# Nanobody mutations against a Sphingobium LprI-like domain

The surface covered by this nanobody was a largely helical face of aromatic and aliphatic side chains, with several charged residues and an adjoining loop. It belonged to a lysozyme inhibitor LprI-like N-terminal domain-containing protein from Sphingobium.

Target sequence: MPVSAYAASCDAPRNGFDNVYCFAKVYMDLDRQLNENYVALMKLLNPAQKQVLRDGQRGWIAARDKQCYRSEGNSNAVNIDCALSTTRGRIQFLSDRLAECRGTGCNLSKLGRVGDS

Starting nanobody: QVQLVESGGGLVQAGGSLRLSCAASGITGRDVATGWYRQAPGKERELVAGIITILGGTYYADSVKGRFTISRDNAKNTVYLQMNSLKPEDTAVYYCAALISSSGLEPYWGQGTQVTVSS

In silico complex, binder last:
Amino acid sequence: MPVSAYAASCDAPRNGFDNVYCFAKVYMDLDRQLNENYVALMKLLNPAQKQVLRDGQRGWIAARDKQCYRSEGNSNAVNIDCALSTTRGRIQFLSDRLAECRGTGCNLSKLGRVGDS
Amino acid sequence: QVQLVESGGGLVQAGGSLRLSCAASGITGRDVATGWYRQAPGKERELVAGIITILGGTYYADSVKGRFTISRDNAKNTVYLQMNSLKPEDTAVYYCAALISSSGLEPYWGQGTQVTVSS
């Protein structure tokens, strides 16, 4: 069984197994960062602003699903690279909003955005 | 402690169908992805189909798209691979594999089930 090759290599993941394993490692770290940024930003907002951000985040999830998933027969196929790229963009979006809130003040006009930037 | 038990392999004529099952037990972490791999003699193992649980989506290799369908019955902790329109090129040992996140991201493998497609 090819356990050692699977566990050992993400340098050039050309096999389907290596691709999924290495994707999962990266995505779980990105998902953690996304949540950390979201929680940190939420702590700086009043209740009305929290609702705006919450709605924006739900809208972002819906937009990502529309962009990165396709209904194909009886399955919901996912474009893995799309999921990684959009998640990285959202991490940066939340990081930018967090920096604004800590600095010159929250940019309320951007807080509810669902796009990458 | 995680155990994956495959069933449903066998000999089938080209154009026929088989359904593989992978029953899982002993899972003590988060299910990240579960899927089917195959390996024919002298060839590299390849991912055939997977449920990418952390994304809520599925993956199919181009060579099986439209012919194979992966599904899950959560009540039975069982993943299925429905294989239709089978070709001699589908002949291989089919392995169920699961990625589980607990203290780390760990792969688990079943023992494999032979699928032989005769022309």
């Amino acid at each position: 069984m090819p356990v050692s090759a699977y566990a050992a290599s993400c340098d050039a993941p050309r096999n389907g197994f290596d691709n999924v394993y290495c994707f999962a490692k990266v995505y779980m770290d990105l998902d953690r960062q996304l949540n950390e940024n979201y929680v940190a930003l939420m702590k700086l907002l009043n209740p009305a602003q929290k609702q705006v951000l919450r709605d924006g985040q739900r809208g972002w999830i819906a937009a990502r699903d529309k962009q990165c998933y396709r209904s194909e027969g009886n399955s919901n196929a996912v474009n893995i690279d799309c999921a990684l790229s959009t998640t990285r963009g959202r991490i940066q979006f939340l990081s930018d909003r967090l920096a604004e809130c800590r600095g010159t003040g929250c940019n309320l006009s951007k807080l509810g955005r669902v796009g990458d930037s | 402690q995680v155990q994956l038990v495959e069933s449903g392999g066998g000999l089938v004529q080209a154009g026929g169908s088989l359904r593989l099952s992978c029953a899982a037990s002993g899972i003590t972490g988060r299910d990240v992805a579960t899927g089917w791999y195959r390996q024919a003699p002298g060839k590299e193992r390849e991912l055939v189909a997977g449920i990418i649980t952390i994304l809520g989506g599925t993956y199919y290799a181009d060579s099986v798209k439209g012919r194979f369908t992966i599904s899950r019955d959560n009540a039975k902790n069982t993943v299925y691979l429905q294989m239709n329109s089978l070709k001699p090129e589908d002949t291989a040992v089919y392995y169920c594999a699961a990625l589980i996140s607990s203290s780390g991201l760990e792969p688990y493998w079943g023992q494999g089930t032979q699928v032989t497609v005769s022309s």

All structures and effects here were predicted by a model, and real binding may differ. Numbering runs sequentially along each chain, without an antibody scheme. Every mutation was in the binder, and each mutant was made from and compared with the running best, initially the starting nanobody.

## Ile52 to Pro, Leu55 to Phe, Gly57 to Ser, Leu105 to Glu

In CDR2, Leu55 lay against target Phe23, Tyr27, Val78 and Ala83, while Ile52 and Gly57 made only glancing contact. Leu105 in CDR3 covered target Tyr21, Ala24 and Lys25. Predicted binding was reduced, and the mutant could not be placed reliably. Proline may have distorted CDR2, or glutamate may have suited the partly nonpolar patch poorly.

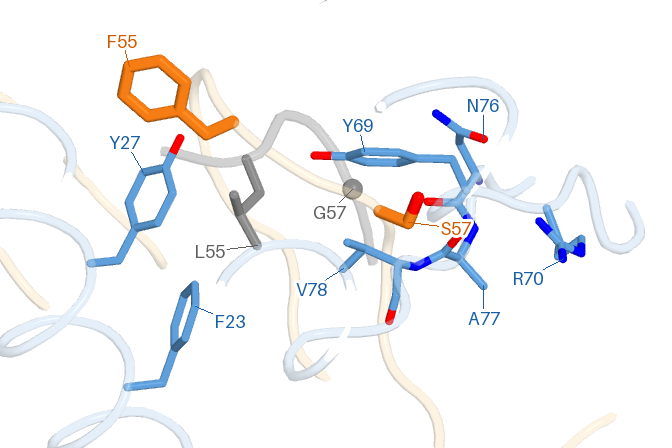
Leu55 to Phe and Gly57 to Ser are overlaid on the earlier pose, with old side chains gray, new ones orange and target residues, including Phe23, Tyr27 and Tyr69, blue. Dashes in these pictures mark polar contacts in a single prediction; some don't hold up in repeat predictions, and the text doesn't count them.

## Leu99 to Asp, Leu105 to Phe, Pro107 to Asn

These CDR3 residues together covered target Phe17, Val20, Tyr21, Ala24 and Lys25. The mutations greatly reduced predicted binding and left no dependable complex. Placing aspartate and asparagine against hydrophobic side chains probably carried a desolvation cost.

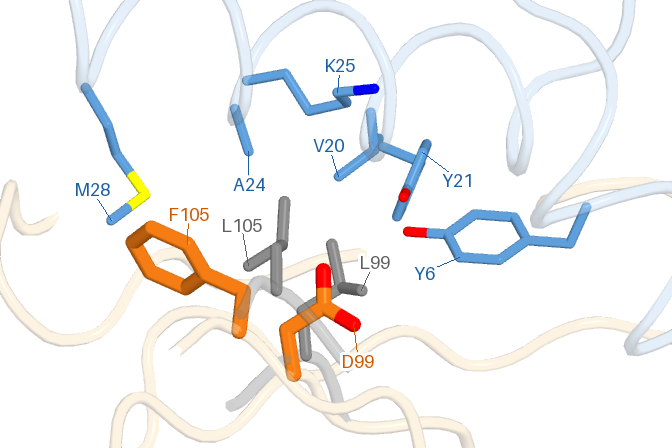
Leu105 to Phe and Leu99 to Asp are overlaid on the earlier pose near target Val20, Tyr21 and Lys25.

## Ile52 to Trp, Ile54 to Leu, Ser101 to Glu, Pro107 to Val

Ile52 grazed target Val20, Phe23 and Val78, and Ile54 rested on target Ala24 and Tyr27. In CDR3, Ser101 brushed target Met28 and Pro107 met target Phe17. Predicted binding improved, making this the running best.

In a shifted pose, Trp52 pressed against target Val20, Phe23 and Ala24, Leu54 met target Tyr27 and Asp31, and Val107 added target Tyr21. Glu101 lay along target Met28 and formed a salt bridge with target Arg32, while binder Arg30 paired with target Asp31. Fuller packing and complementary charges plausibly outweighed a lost backbone hydrogen bond between binder Thr58 and target Val78.

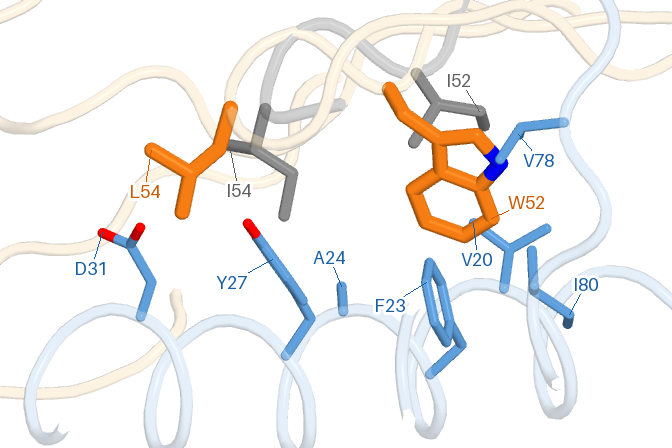
Ile52 to Trp and Ile54 to Leu appear beside target Val20, Phe23, Tyr27 and Asp31.

## Tyr59 to Glu, Glu101 to Tyr

Tyr59 in CDR2 covered target Val20, and Glu101 paired with target Arg32. Predicted binding was sharply reduced, with no trustworthy pose. Either a charge beside valine or the loss of the salt bridge could have been responsible.

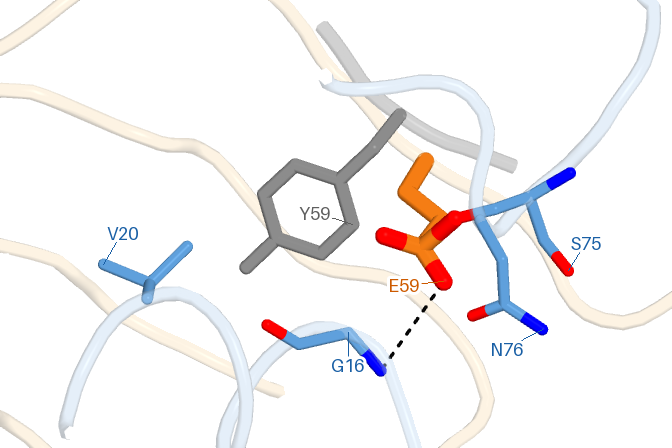
Tyr59 to Glu is shown with target Gly16, Val20, Ser75 and Asn76.

## Asp31 to Leu, Gly57 to Trp, Tyr59 to Phe

The binder's Asp31, in CDR1, had no consistent partner. Gly57 skimmed target Tyr69 and Asn76, and Tyr59 sat on target Val20. This combination greatly improved predicted binding, and all three mutations were carried forward.

Trp57 nestled among target Arg64, Asp65, Cys68, Tyr69, Val78 and Ala83, hydrogen bonding to that aspartate. Binder Leu55 gave up target Ala83 and its bond to target Tyr69. Phe59 kept the valine contact and Leu31 remained unengaged. The indole, offering a broad surface and a hydrogen bond donor, was the likeliest contributor, although it was not tested alone.

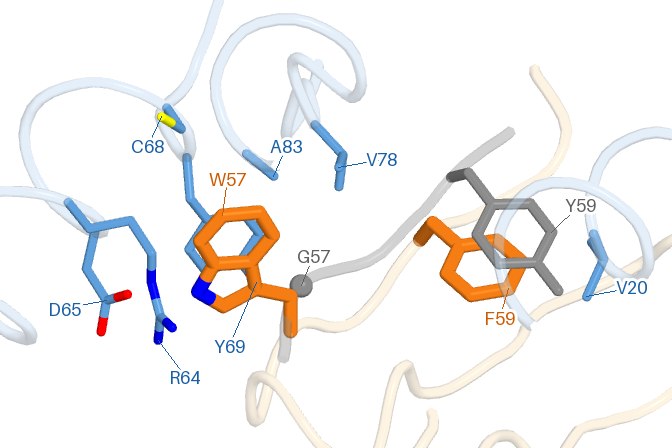
Gly57 to Trp and Tyr59 to Phe appear with target Val20, Arg64, Asp65 and Tyr69.

## Trp52 to Phe, Phe59 to Leu, Gly104 to Asn, Leu105 to Phe

Trp52 touched target Val20, Phe23 and Ala24, sharing the valine with Phe59. In CDR3, Gly104 just reached target Met28, and Leu105 spanned target Tyr21, Ala24, Lys25 and Met28. Predicted binding was much reduced, and no clear pose emerged. Smaller CDR2 side chains may have left gaps while larger ones crowded CDR3.

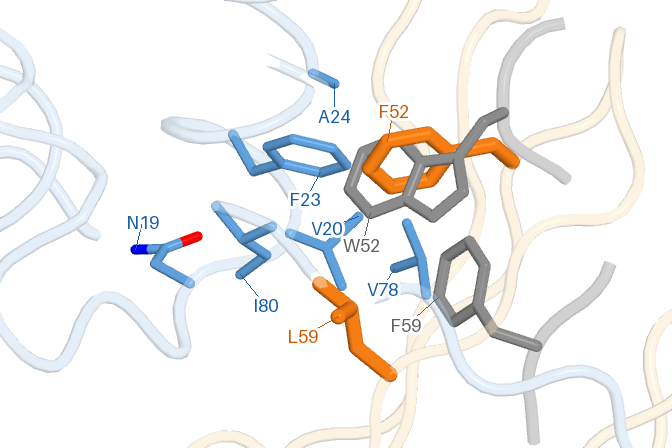
Trp52 to Phe and Phe59 to Leu are drawn near target Val20, Phe23 and Ala24.

## Val32 to Phe, Ala33 to Val, Glu101 to Pro, Val107 to Thr

In CDR1, Val32 contacted target Ala24 and Met28, and Ala33 grazed target Val20. Glu101 bridged to target Arg32, while Val107 met target Phe17 and Tyr21. A large reduction in predicted binding followed. Without a reliable pose, crowding at CDR1, the missing charge and a hydroxyl beside aromatic rings all remained possible causes.

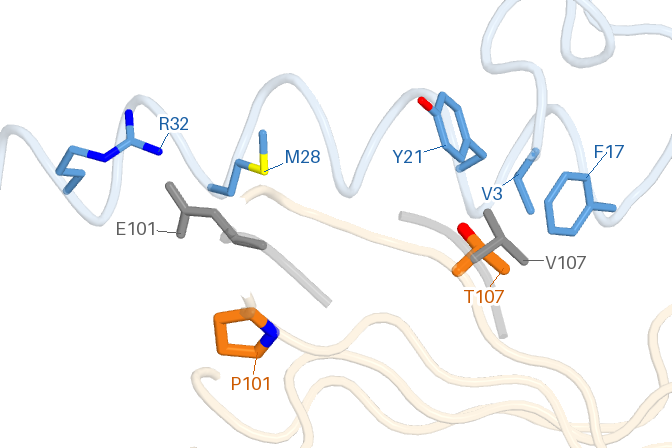
Val107 to Thr and Glu101 to Pro are overlaid on the earlier pose near target Phe17, Tyr21 and Arg32.

## Gly56 to Asn, Ser103 to Arg

Neither Gly56 in CDR2 nor Ser103 in CDR3 touched the target consistently. Predicted binding was improved, and the mutant became the running best. The new residues also lacked steady partners, so their contacts did not explain the gain. Elsewhere, framework Leu47 regained target Gly16, and framework Gly66 formed a backbone hydrogen bond to target Asn74.

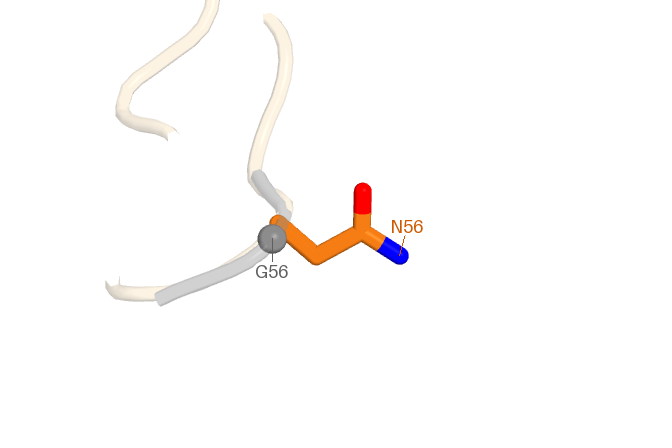
Gly56 to Asn is shown with no target residue near enough to draw.

## Leu55 to Val, Phe59 to Tyr

Leu55 lay against target Phe23, Tyr27 and Arg64, and Phe59 against target Val20. The pair strongly reduced predicted binding, leaving the pose uncertain. Because earlier designs had accommodated Tyr59, suspicion fell mainly on the shorter, beta-branched valine, which may not have reached the aromatic rings.

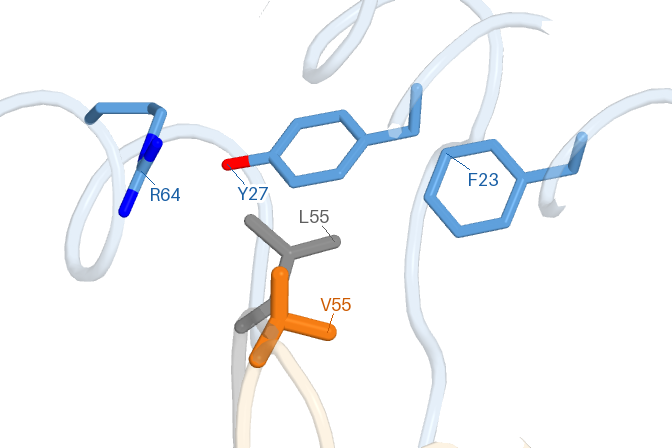
Leu55 to Val appears beside target Phe23, Tyr27 and Arg64.

## Trp52 to Ile, Trp57 to Gly, Glu101 to Ser, Val107 to Pro

These mutations restored four starting residues. In the running best, Trp52 touched target Phe23, Val78 and Ile80, Trp57 filled the site around target Asp65, Glu101 paired with target Arg32, and Val107 met target Phe17 and Tyr21. Predicted binding was greatly reduced.

The binder shifted, with Ile52 retaining only target Phe23 and Pro107 only target Phe17. Gly57 and Ser101 hardly reached the surface, and the salt bridges to target Asp31 and Arg32 disappeared. Recovered backbone hydrogen bonds to the target loop apparently could not compensate.

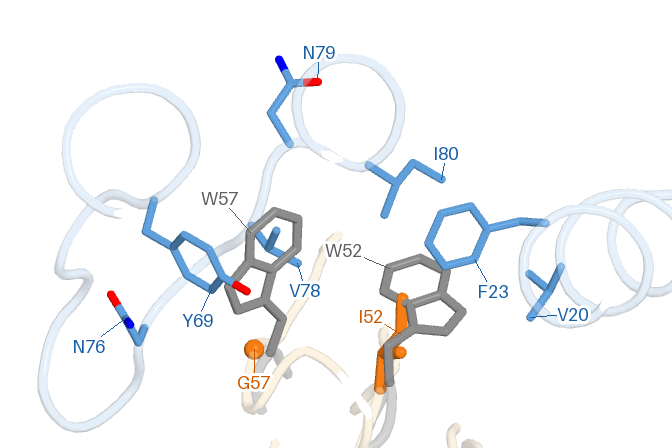
Trp57 to Gly and Trp52 to Ile are shown with target Phe23, Tyr69, Val78 and Ile80.

## Trp57 to Gly, Glu101 to Tyr

Trp57 hydrogen bonded to target Asp65 amid extensive packing, and Glu101 engaged target Met28 and Arg32. Replacing both reduced predicted binding substantially. In the altered pose, Tyr101 kept the methionine contact without a salt bridge, and Gly57 merely skimmed the target loop. Both losses probably mattered.

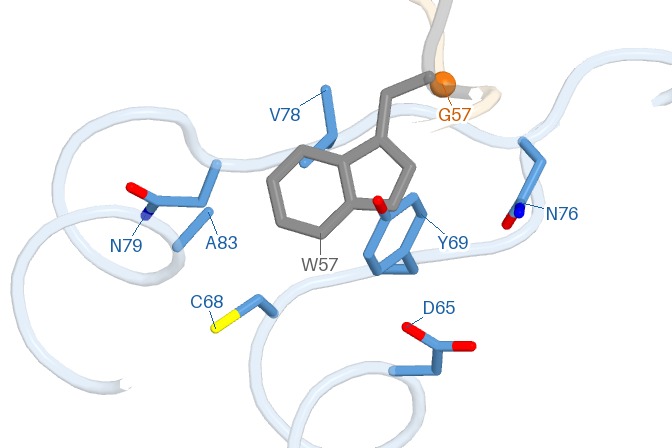
Trp57 to Gly is drawn with target Asp65, Cys68, Tyr69 and Ala83.

## Arg30 to Val, Leu55 to Trp, Glu101 to Val, Leu105 to Glu

Arg30 in CDR1 and Glu101 paired with target Asp31 and Arg32, respectively. Leu55 sat by target Phe23 and Tyr27, and Leu105 by target Tyr21, Ala24, Lys25 and Met28. Predicted binding was heavily reduced.

The pose moved, and Glu105 gained a salt bridge to target Lys25, but neither valine could keep the earlier charge pairs. Trp55 met target Tyr27 and Met28, leaving target Phe23. The new salt bridge seemed a poor exchange for those disruptions.

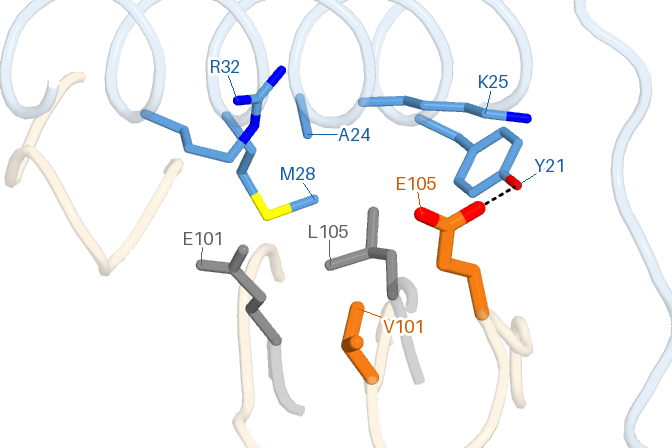
Leu105 to Glu and Glu101 to Val appear near target Tyr21, Lys25, Met28 and Arg32.

## Leu55 to Ala, Leu99 to Tyr, Val107 to Ile

Leu55 contacted target Phe23, Tyr27 and Arg64, while Leu99 and Val107 shared target Tyr21. The mutant showed greatly reduced predicted binding and no settled placement. Alanine likely removed useful packing, and the larger CDR3 residues may have competed for space.

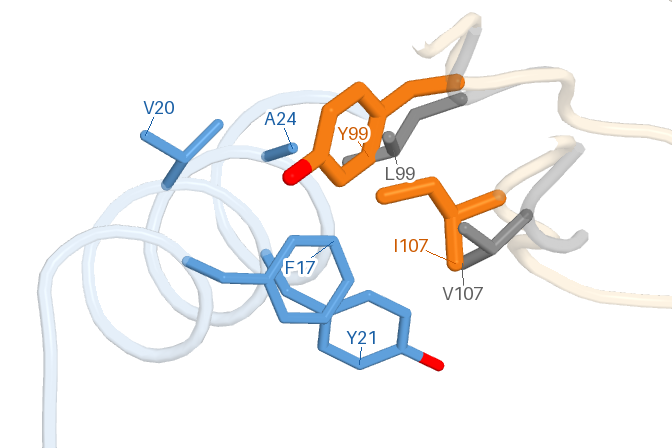
Val107 to Ile and Leu99 to Tyr are overlaid on the earlier pose near target Phe17, Val20 and Tyr21.

## Trp57 to Gly, Glu101 to Asp

Trp57 occupied the site beside target Asp65 and Tyr69. Glu101 reached target Arg32, though it also lay near the like-charged target Asp29. Predicted binding was reduced by a wide margin. The binder shifted, Gly57 made little contact, and Asp101 touched target Met28 without forming the salt bridge. Aspartate may have been too short, but the simultaneous loss of tryptophan obscured its effect.

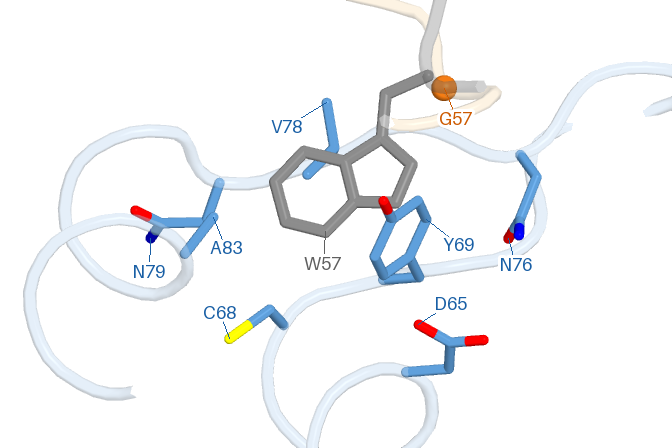
Trp57 to Gly is shown beside target Asp65, Tyr69 and Val78.

## Arg30 to Trp, Trp52 to Asn, Leu54 to Val, Leu55 to Val

Arg30 bonded to target Asp31 and the backbone of target Met28. The three CDR2 residues covered a patch including target Phe23, Tyr27 and Ile80. These changes severely reduced predicted binding, and no credible complex resulted. Shrinking three packing residues while removing a charge pair probably stripped away too much interface.

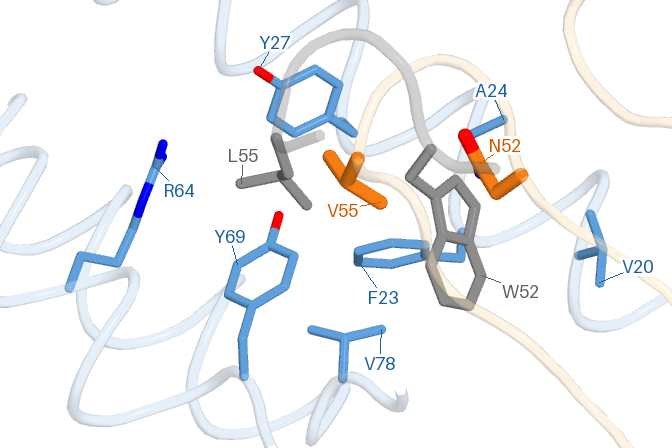
Trp52 to Asn and Leu55 to Val appear with target Phe23, Tyr27, Arg64 and Val78.

## Trp52 to Val, Thr58 to Val

Trp52 rested on target Phe23, Val78 and Ile80, and Thr58 in CDR2 hydrogen bonded to target Tyr69 and Asn76. Predicted binding was greatly reduced, with the pose unresolved. Valine lacks both tryptophan's reach and threonine's hydroxyl, so either mutation could have contributed.

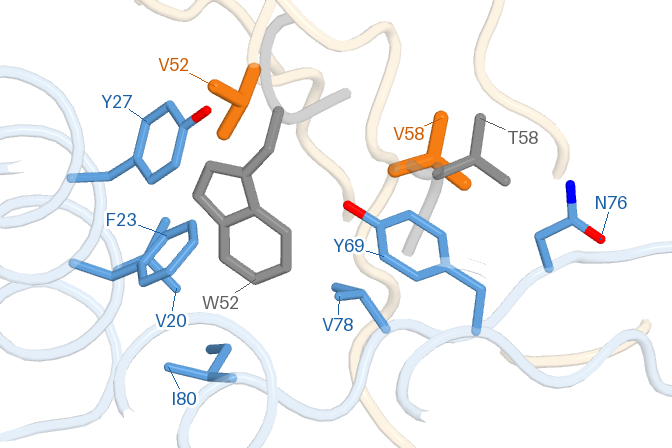
Thr58 to Val and Trp52 to Val are drawn near target Phe23, Tyr69, Asn76 and Ile80.

## The overall best and what the predictions favored

The best design was the mutant that introduced Asn56 and Arg103. It also carried Leu31, Trp52, Leu54, Trp57, Phe59, Glu101 and Val107. Its interface was modelled confidently, and predicted binding was greatly improved over the start.

Final nanobody: QVQLVESGGGLVQAGGSLRLSCAASGITGRLVATGWYRQAPGKERELVAGIWTLLNWTFYADSVKGRFTISRDNAKNTVYLQMNSLKPEDTAVYYCAALIESRGLEVYWGQGTQVTVSS

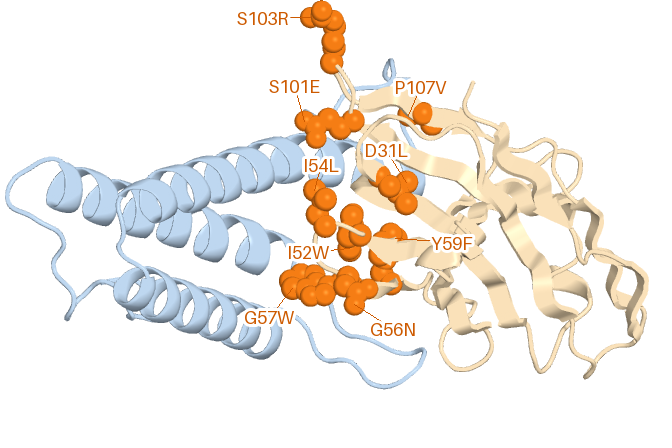
The final complex shows the target in pale blue, the binder in pale orange and side chains that differ from the start as orange spheres.

The predictions favored large aromatics in CDR2, with Trp57 beside target Asp65 and Tyr69, Trp52 on target Phe23, and Phe59 on target Val20. Medium aliphatic side chains suited the helical face: binder Leu54 and Leu55 around target Tyr27, and binder Leu99, Leu105 and Val107 around target Tyr21. Binder Arg30 and Glu101 supplied long, charged partners for target Asp31 and Arg32, while binder Thr58 and the framework hydrogen bonded to the target loop.

The predictions disfavored combinations that shrank either tryptophan, replaced Leu55 or Leu105, removed those salt bridges, or put polar groups at binder positions 59, 99 or 107 against hydrophobic target residues. Because every mutant combined mutations, each preference for a single position remained an inference.